# Fitting a Nanobody to a Bacterial CAP Domain

How does a binder grip a surface that mixes charges, histidines, exposed backbone and small hydrophobic patches? Each polar group it covers gives up water and needs a replacement partner. Our target, a bacterial CAP domain-containing protein, poses this problem to a nanobody.

Every structure and outcome here is computed rather than measured.

Target: MKVKNTHSILYSFSLLIITFGFITPSYAEKGKNAEQQELIKLINEGRKKKDLKPLKLGQSEDKAAQKWAEHMQKTNDLVHGGFDGAQCIGEGEDAKKVYNAWMGSKPHREGLMGKEYREIGIGKAGKYWVVNLK

Starting nanobody: QVQLQESGGGLVQAGGSLRLSCAASGTIEDIFYAGWYRQAPGKERELVASIDLDGSTNYADSVKGRFTISRDNAKNTVYLQMNSLKPEDTAVYYCAVLVPIVAGSIRDKRYWGQGTQVTVSS

Backbone model:
Amino acid sequence: MKVKNTHSILYSFSLLIITFGFITPSYAEKGKNAEQQELIKLINEGRKKKDLKPLKLGQSEDKAAQKWAEHMQKTNDLVHGGFDGAQCIGEGEDAKKVYNAWMGSKPHREGLMGKEYREIGIGKAGKYWVVNLK
Amino acid sequence: QVQLQESGGGLVQAGGSLRLSCAASGTIEDIFYAGWYRQAPGKERELVASIDLDGSTNYADSVKGRFTISRDNAKNTVYLQMNSLKPEDTAVYYCAVLVPIVAGSIRDKRYWGQGTQVTVSS
Repeated sequence: MKVKNTHSILYSFSLLIITFGFITPSYAEKGKNAEQQELIKLINEGRKKKDLKPLKLGQSEDKAAQKWAEHMQKTNDLVHGGFDGAQCIGEGEDAKKVYNAWMGSKPHREGLMGKEYREIGIGKAGKYWVVNLK
Repeated sequence: QVQLQESGGGLVQAGGSLRLSCAASGTIEDIFYAGWYRQAPGKERELVASIDLDGSTNYADSVKGRFTISRDNAKNTVYLQMNSLKPEDTAVYYCAVLVPIVAGSIRDKRYWGQGTQVTVSS
């Protein structure tokens, strides 16, 4: 009787149907949408292949990145700003587009793979992307 | 360290065509992103067309189907072909490019041209 395995899993199922995939990466819990989560994943996979430490979401860098992406969307203009440190900006419909564009550009690739960075902020608004590195 | 020279502007009748050129000179590895902007008197500067390193383009709605941006990487030159011109296209047109800076902190440098006047008479 399937129903009677109930105590854990039906509640886990029912509660875990509340459950929304609470096993999602911590990035979702910080208001990052699926494409932003994919970009962080792509960057950290690339860093792992080069024996670099993964970047973790930094709150100040992330807020600044999102604010700047919204600025670029509002002005329809691709321009650096809103952050003192290393910044990548780009246009793309999805994470893979912008990641491939940056990795195909030696200066941007060297920046994303910089061994001195520990934290990342990711902003997206429309087609505009911002990555801040600290 | 990078200079941009626009050319190709001028006076043209409505329905006519112009081709703008933006030649970049100086110390340049790659132009990561290039765009044409325009500013009519009393208005804010607006993006008209852009092209990135992989050739993907973007256009303002007001020029889609009439204007074409392109680039010649061997010449470090960006072009704007403007067809079916309207009086509303009258403006100073500016070329801008983003050139990556490889220093301790990655950041693209933005360079602007001096502008070229396009006047479309009715």

Numbering runs sequentially along each chain, without an antibody scheme. Each trial edits the incumbent, the best binder so far, and is judged against it.

## Trial 1

Q: Does changing tyrosine 33 to phenylalanine, in CDR1, leave binding intact?

A: No, predicted binding is badly impaired, so the incumbent stays. Tyrosine rests against target Leu78 and Glu91 and hydrogen-bonds to the latter. The variant has no reliable pose. Only a hydroxyl is removed, which suggests that this bond matters.

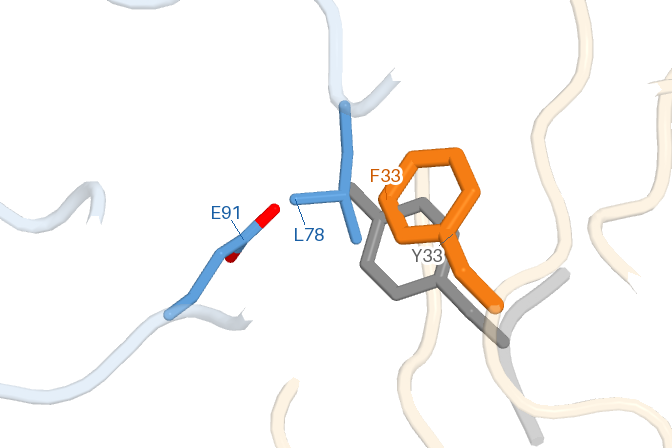
Tyrosine 33 (gray) to phenylalanine (orange), with target Leu78 and Glu91 (blue). Each close-up shows one of several predicted models, with close polar atoms joined by dashes; only those that persist from model to model count as bonds in the text.

## Trial 2

Q: How does leucine 53 to asparagine, in CDR2, affect affinity?

A: Predicted affinity increases greatly, giving a new incumbent. Leucine lies against target Ser105, whereas asparagine hydrogen-bonds to the backbone of target Ala101. Binder Leu47 also gains contact with target Asn76. A small amide seems to suit this exposed helix backbone.

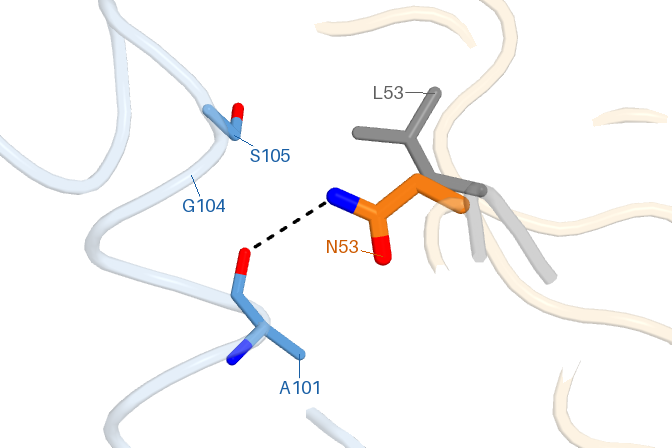
Leucine 53 to asparagine, with target Ala101, Gly104 and Ser105.

## Trial 3

Q: If we change framework serine 50 to arginine, do we lose affinity?

A: No, predicted affinity is about the same, and the incumbent stands. Serine's hydrogen bond to target Glu91 becomes a salt bridge, and arginine also reaches target Leu78 and Tyr128. However, binder Tyr33 shifts its hydrogen bond to that glutamate's backbone, perhaps cancelling the gain.

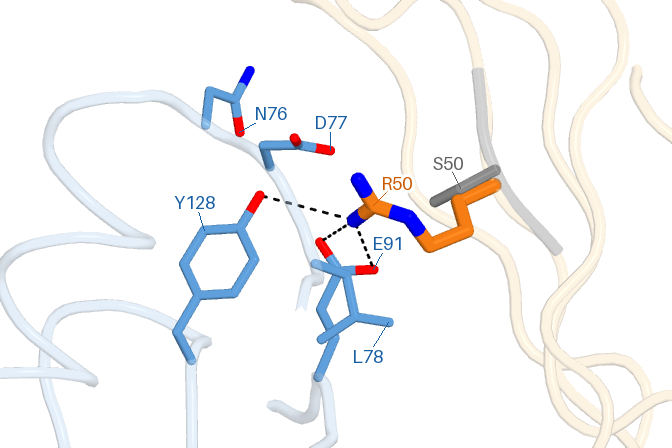
Serine 50 to arginine, with target Leu78, Glu91 and Tyr128.

## Trial 4

Q: Does aspartate 108 to tyrosine, in CDR3, tighten or loosen the modelled complex?

A: The modelled complex loosens sharply, so we keep aspartate. It hydrogen-bonds to target His80 and His108, an arrangement a large ring probably cannot reproduce. The variant cannot be placed with confidence.

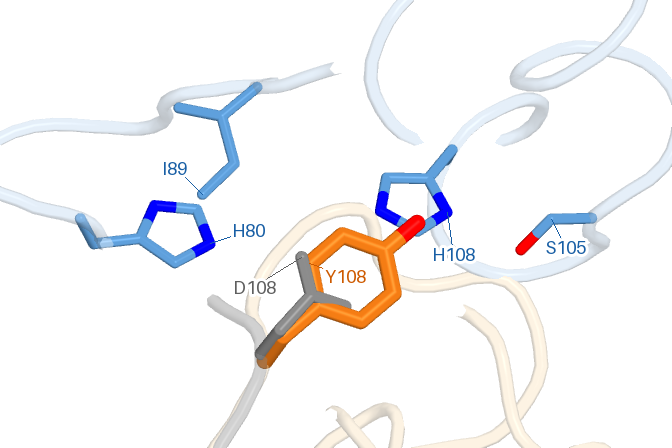
Aspartate 108 to tyrosine, overlaid on the incumbent's pose, with target His80 and His108.

## Trial 5

Q: Does isoleucine 106 to tyrosine, in CDR3, preserve binding?

A: No, computed binding suffers severely, and isoleucine stays. It nestles among target Ala86, Gln87, Cys88, His108 and Gly111, pairing its backbone with the glutamine's. Tyrosine yields no dependable pose, perhaps because it overfills this space.

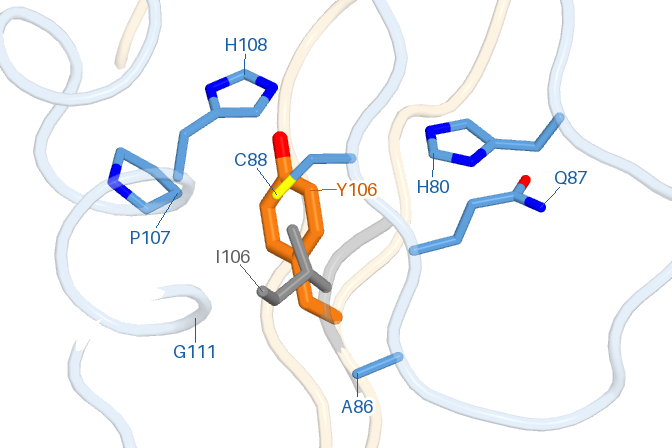
Isoleucine 106 to tyrosine, with target Ala86, Gln87, Cys88, His108 and Gly111.

## Trial 6

Q: What does arginine 107 to glycine, in CDR3, do to affinity?

A: Predicted affinity drops steeply, so arginine remains. It leans on target His80 and hydrogen-bonds to the backbone of target Phe83 and Gly85. Glycine removes that side chain and adds flexibility, either of which could explain the variant's uncertain placement.

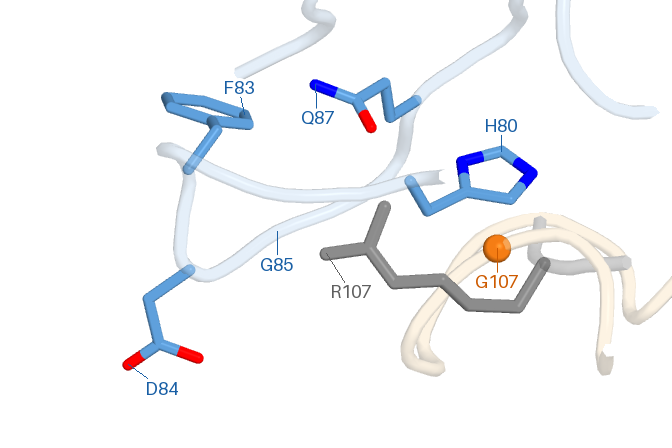
Arginine 107 to glycine, with target His80, Phe83 and Gly85.

## Trial 7

Q: If we change aspartate 108 to leucine, do we lose affinity?

A: Yes, predicted affinity falls heavily, no convincing pose emerges, and the incumbent holds. Leucine is closer to aspartate in shape, but its side chain cannot hydrogen-bond to target His80 or His108. Alongside the tyrosine result, this suggests that polarity matters here.

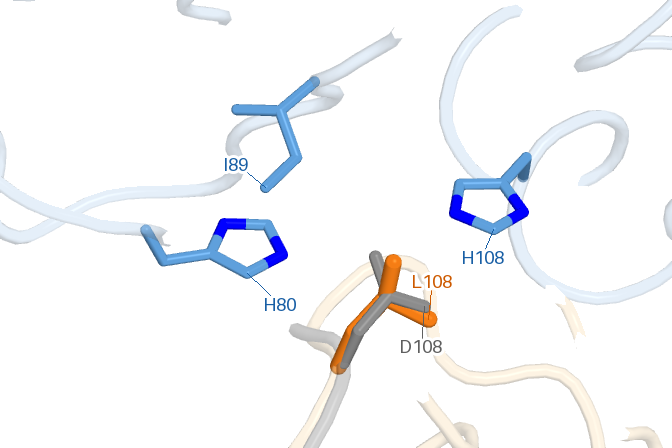
Aspartate 108 to leucine, overlaid on the incumbent's pose, with target His80, Ile89 and His108.

## Trial 8

Q: Does asparagine 53 to tryptophan tighten or loosen the complex?

A: In the model it loosens greatly, so asparagine stays. Tryptophan keeps the hydrogen bond to target Ala101's backbone and adds packing there and on target Gly104, while binder Ile106 loses its packing against target Gln87. These contacts do not readily explain so large a loss.

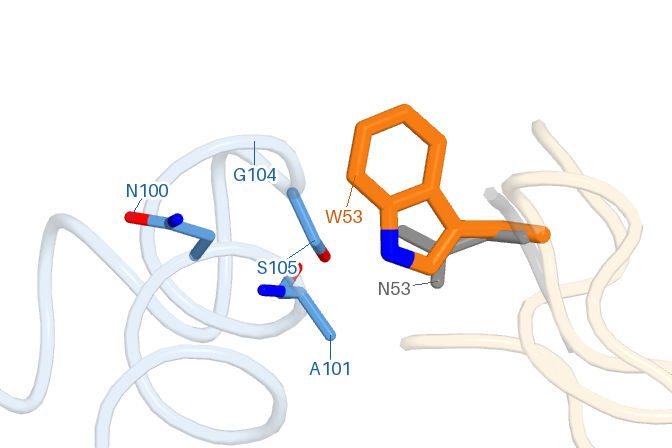
Asparagine 53 to tryptophan, with target Ala101 and Gly104.

## Trial 9

Q: Does serine 105 to arginine, in CDR3, leave binding intact?

A: Yes, and predicted binding improves, making this the incumbent. Serine only grazes target Gly85 and Ala86. Arginine lies along both and hydrogen-bonds to target Asp84's backbone, so its reach probably helps. Elsewhere, binder Val102 meets target Pro107, and binder Ile106 loses packing against target Gln87.

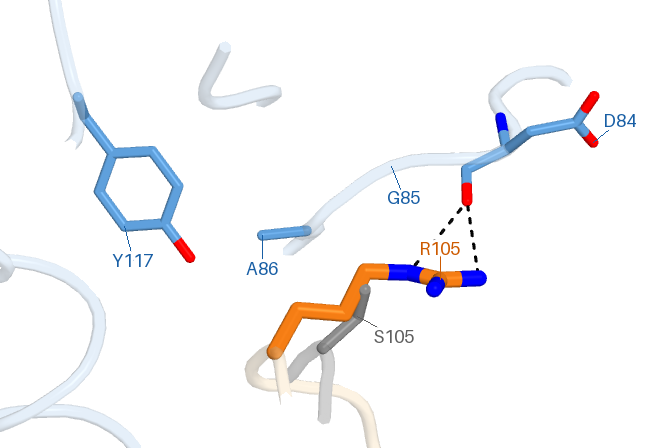
Serine 105 to arginine, with target Asp84, Gly85 and Ala86.

## Trial 10

Q: How does affinity respond to arginine 110 to tyrosine, in CDR3?

A: Computed affinity decreases sharply, and we retain arginine. It forms a salt bridge with target Asp77 and contacts target Val79. Tyrosine gives no trustworthy pose, plausibly because the charge pairing is gone.

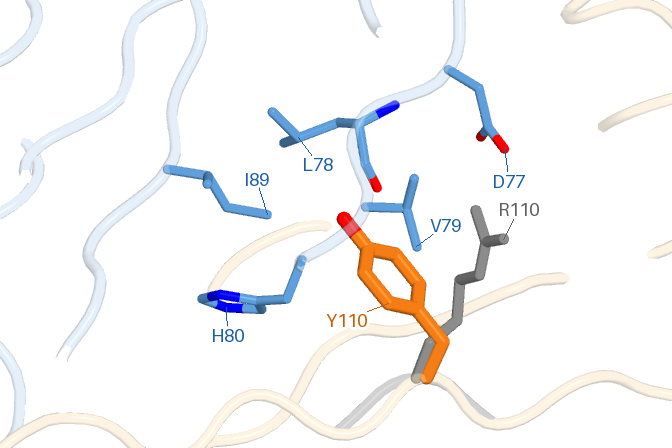
Arginine 110 to tyrosine, overlaid on the incumbent's pose, with target Asp77 and Val79.

## Trial 11

Q: If we change serine 56 to threonine, in CDR2, do we lose affinity?

A: No, predicted affinity is essentially kept, as is the incumbent. Serine brushes target Lys97, while threonine packs against it and adds a hydrogen bond. Binder Ser50 loses its bond to target Glu91, possibly evening the balance.

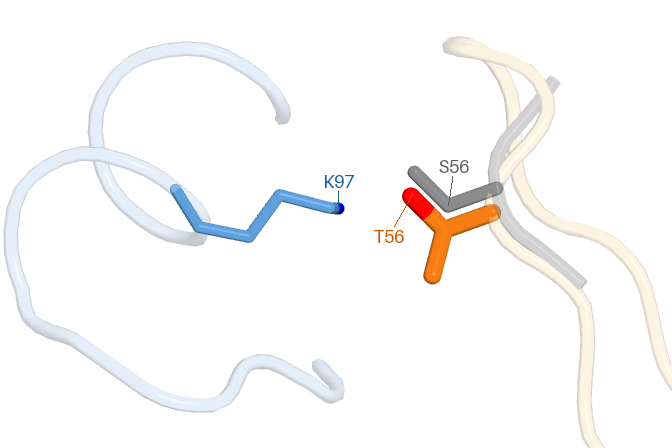
Serine 56 to threonine, with target Lys97.

## Trial 12

Q: Does aspartate 54 to phenylalanine, in CDR2, tighten or loosen the complex?

A: The modelled complex is far looser, so aspartate remains. Phenylalanine settles against target Asn100, giving up the salt bridge to target Lys97, and binder Asp52 loses its own bridge too. A new hydrogen bond from binder Arg110 to target Leu78's backbone apparently cannot compensate.

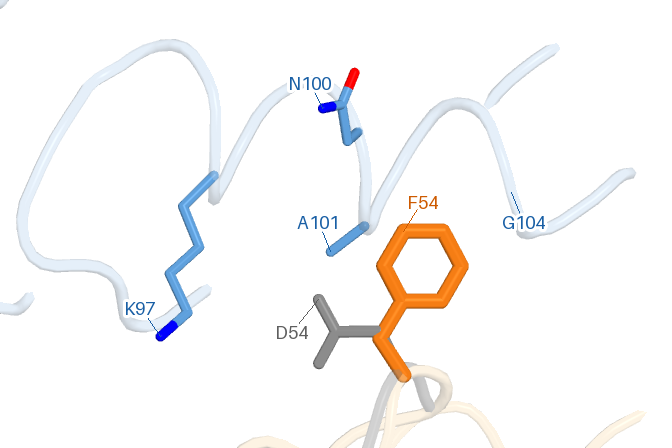
Aspartate 54 to phenylalanine, with target Lys97 and Asn100.

## Trial 13

Q: Does serine 56 to arginine leave binding intact?

A: No, predicted binding is much weaker, and serine stays. Arginine presses against target Lys97, which loses its salt bridges to binder Asp52 and Asp54. Since threonine is tolerated here, the likely trouble is arginine's positive charge or length.

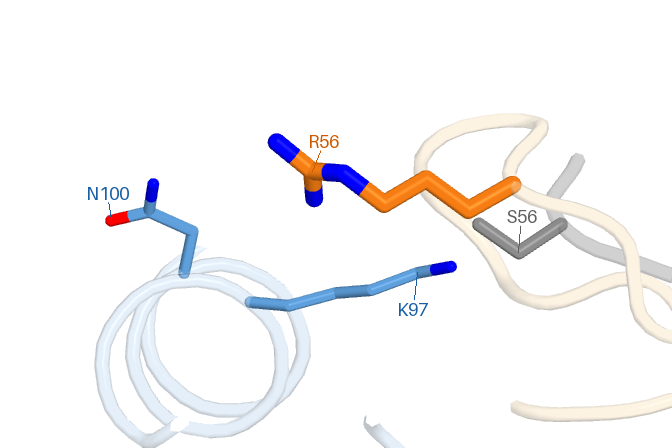
Serine 56 to arginine, with target Lys97 and Asn100.

## Trial 14

Q: What effect does arginine 110 to tryptophan have on affinity?

A: Predicted affinity decreases greatly, leaving the incumbent in place. Like tyrosine, tryptophan produces no credible pose. A ring might cover target Val79, but cannot form arginine's salt bridge with target Asp77, again suggesting a need for charge.

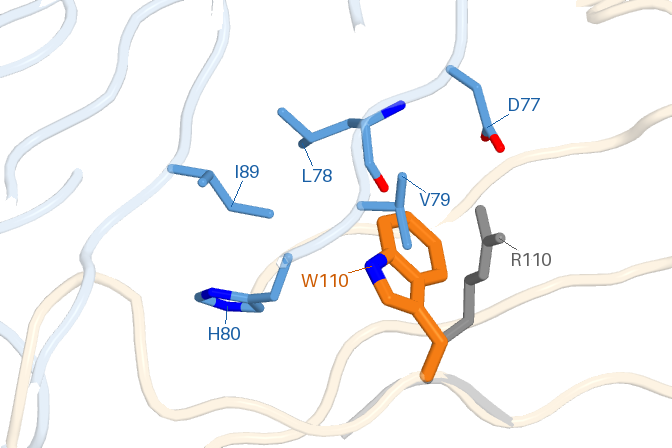
Arginine 110 to tryptophan, overlaid on the incumbent's pose, with target Asp77 and Val79.

## Trial 15

Q: If we change valine 102 to asparagine, in CDR3, do we lose affinity?

A: No, we gain predicted affinity and carry the edit forward. Valine rests on target Pro107, whereas asparagine only skims target Pro107, Glu110 and Gly111. Binder Arg107 gains packing against target Gln87. The contacts leave the cause unclear, though an amide may better suit this lightly engaged position.

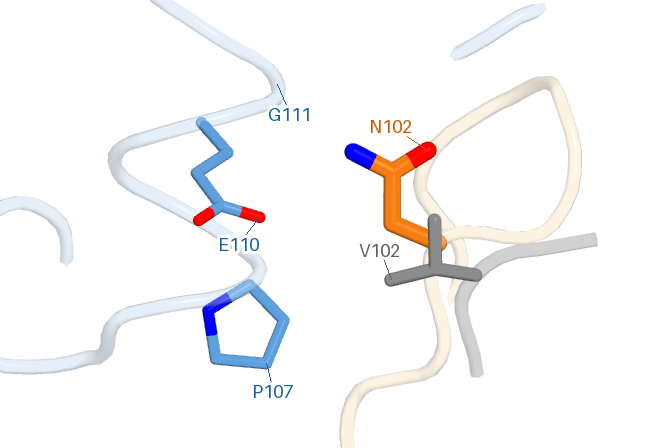
Valine 102 to asparagine, with target Pro107, Glu110 and Gly111.

## Trial 16

Q: Does asparagine 58 to glutamine, in CDR2, tighten or loosen the complex?

A: The modelled complex loosens, so asparagine is retained. Both residues contact target Lys127, but only asparagine hydrogen-bonds to target Glu91. One extra methylene probably misplaces the amide, although packing also shifts around binder Ile106 and Arg107.

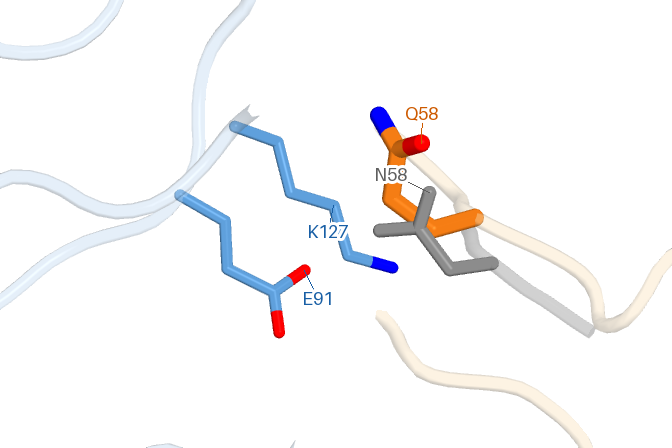
Asparagine 58 to glutamine, with target Glu91 and Lys127.

## What this target wants

The best design carries leucine 53 to asparagine, serine 105 to arginine and valine 102 to asparagine. It is predicted to bind far better than the start, with a confidently modelled interface.

Final nanobody: QVQLQESGGGLVQAGGSLRLSCAASGTIEDIFYAGWYRQAPGKERELVASIDNDGSTNYADSVKGRFTISRDNAKNTVYLQMNSLKPEDTAVYYCAVLVPINAGRIRDKRYWGQGTQVTVSS

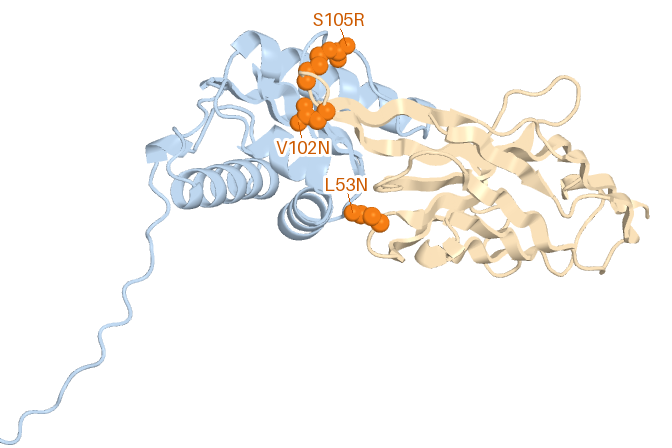
The final complex, with the target pale blue, the binder pale orange and the changed side chains as orange spheres.

In the binder's CDR3, the predictions favor a compact hydrophobic Ile106, an acidic Asp108 against target His80 and His108, and a positive Arg110 beside target Asp77. Binder Arg105 and Arg107 supply long hydrogen-bond donors for the target's loop backbone.

In CDR1 and CDR2, they favor binder Tyr33 and Asn58 as donors to target Glu91, and acidic binder Asp52 and Asp54 around target Lys97. Small polar side chains are preferred at binder positions 53, 56 and 102.

The predictions discourage large rings at binder positions 53 and 106, uncharged replacements for the paired charges, and arginine at position 56. Above all, they favor preserving well-matched polar partners, since extra contact alone does not reliably improve a design.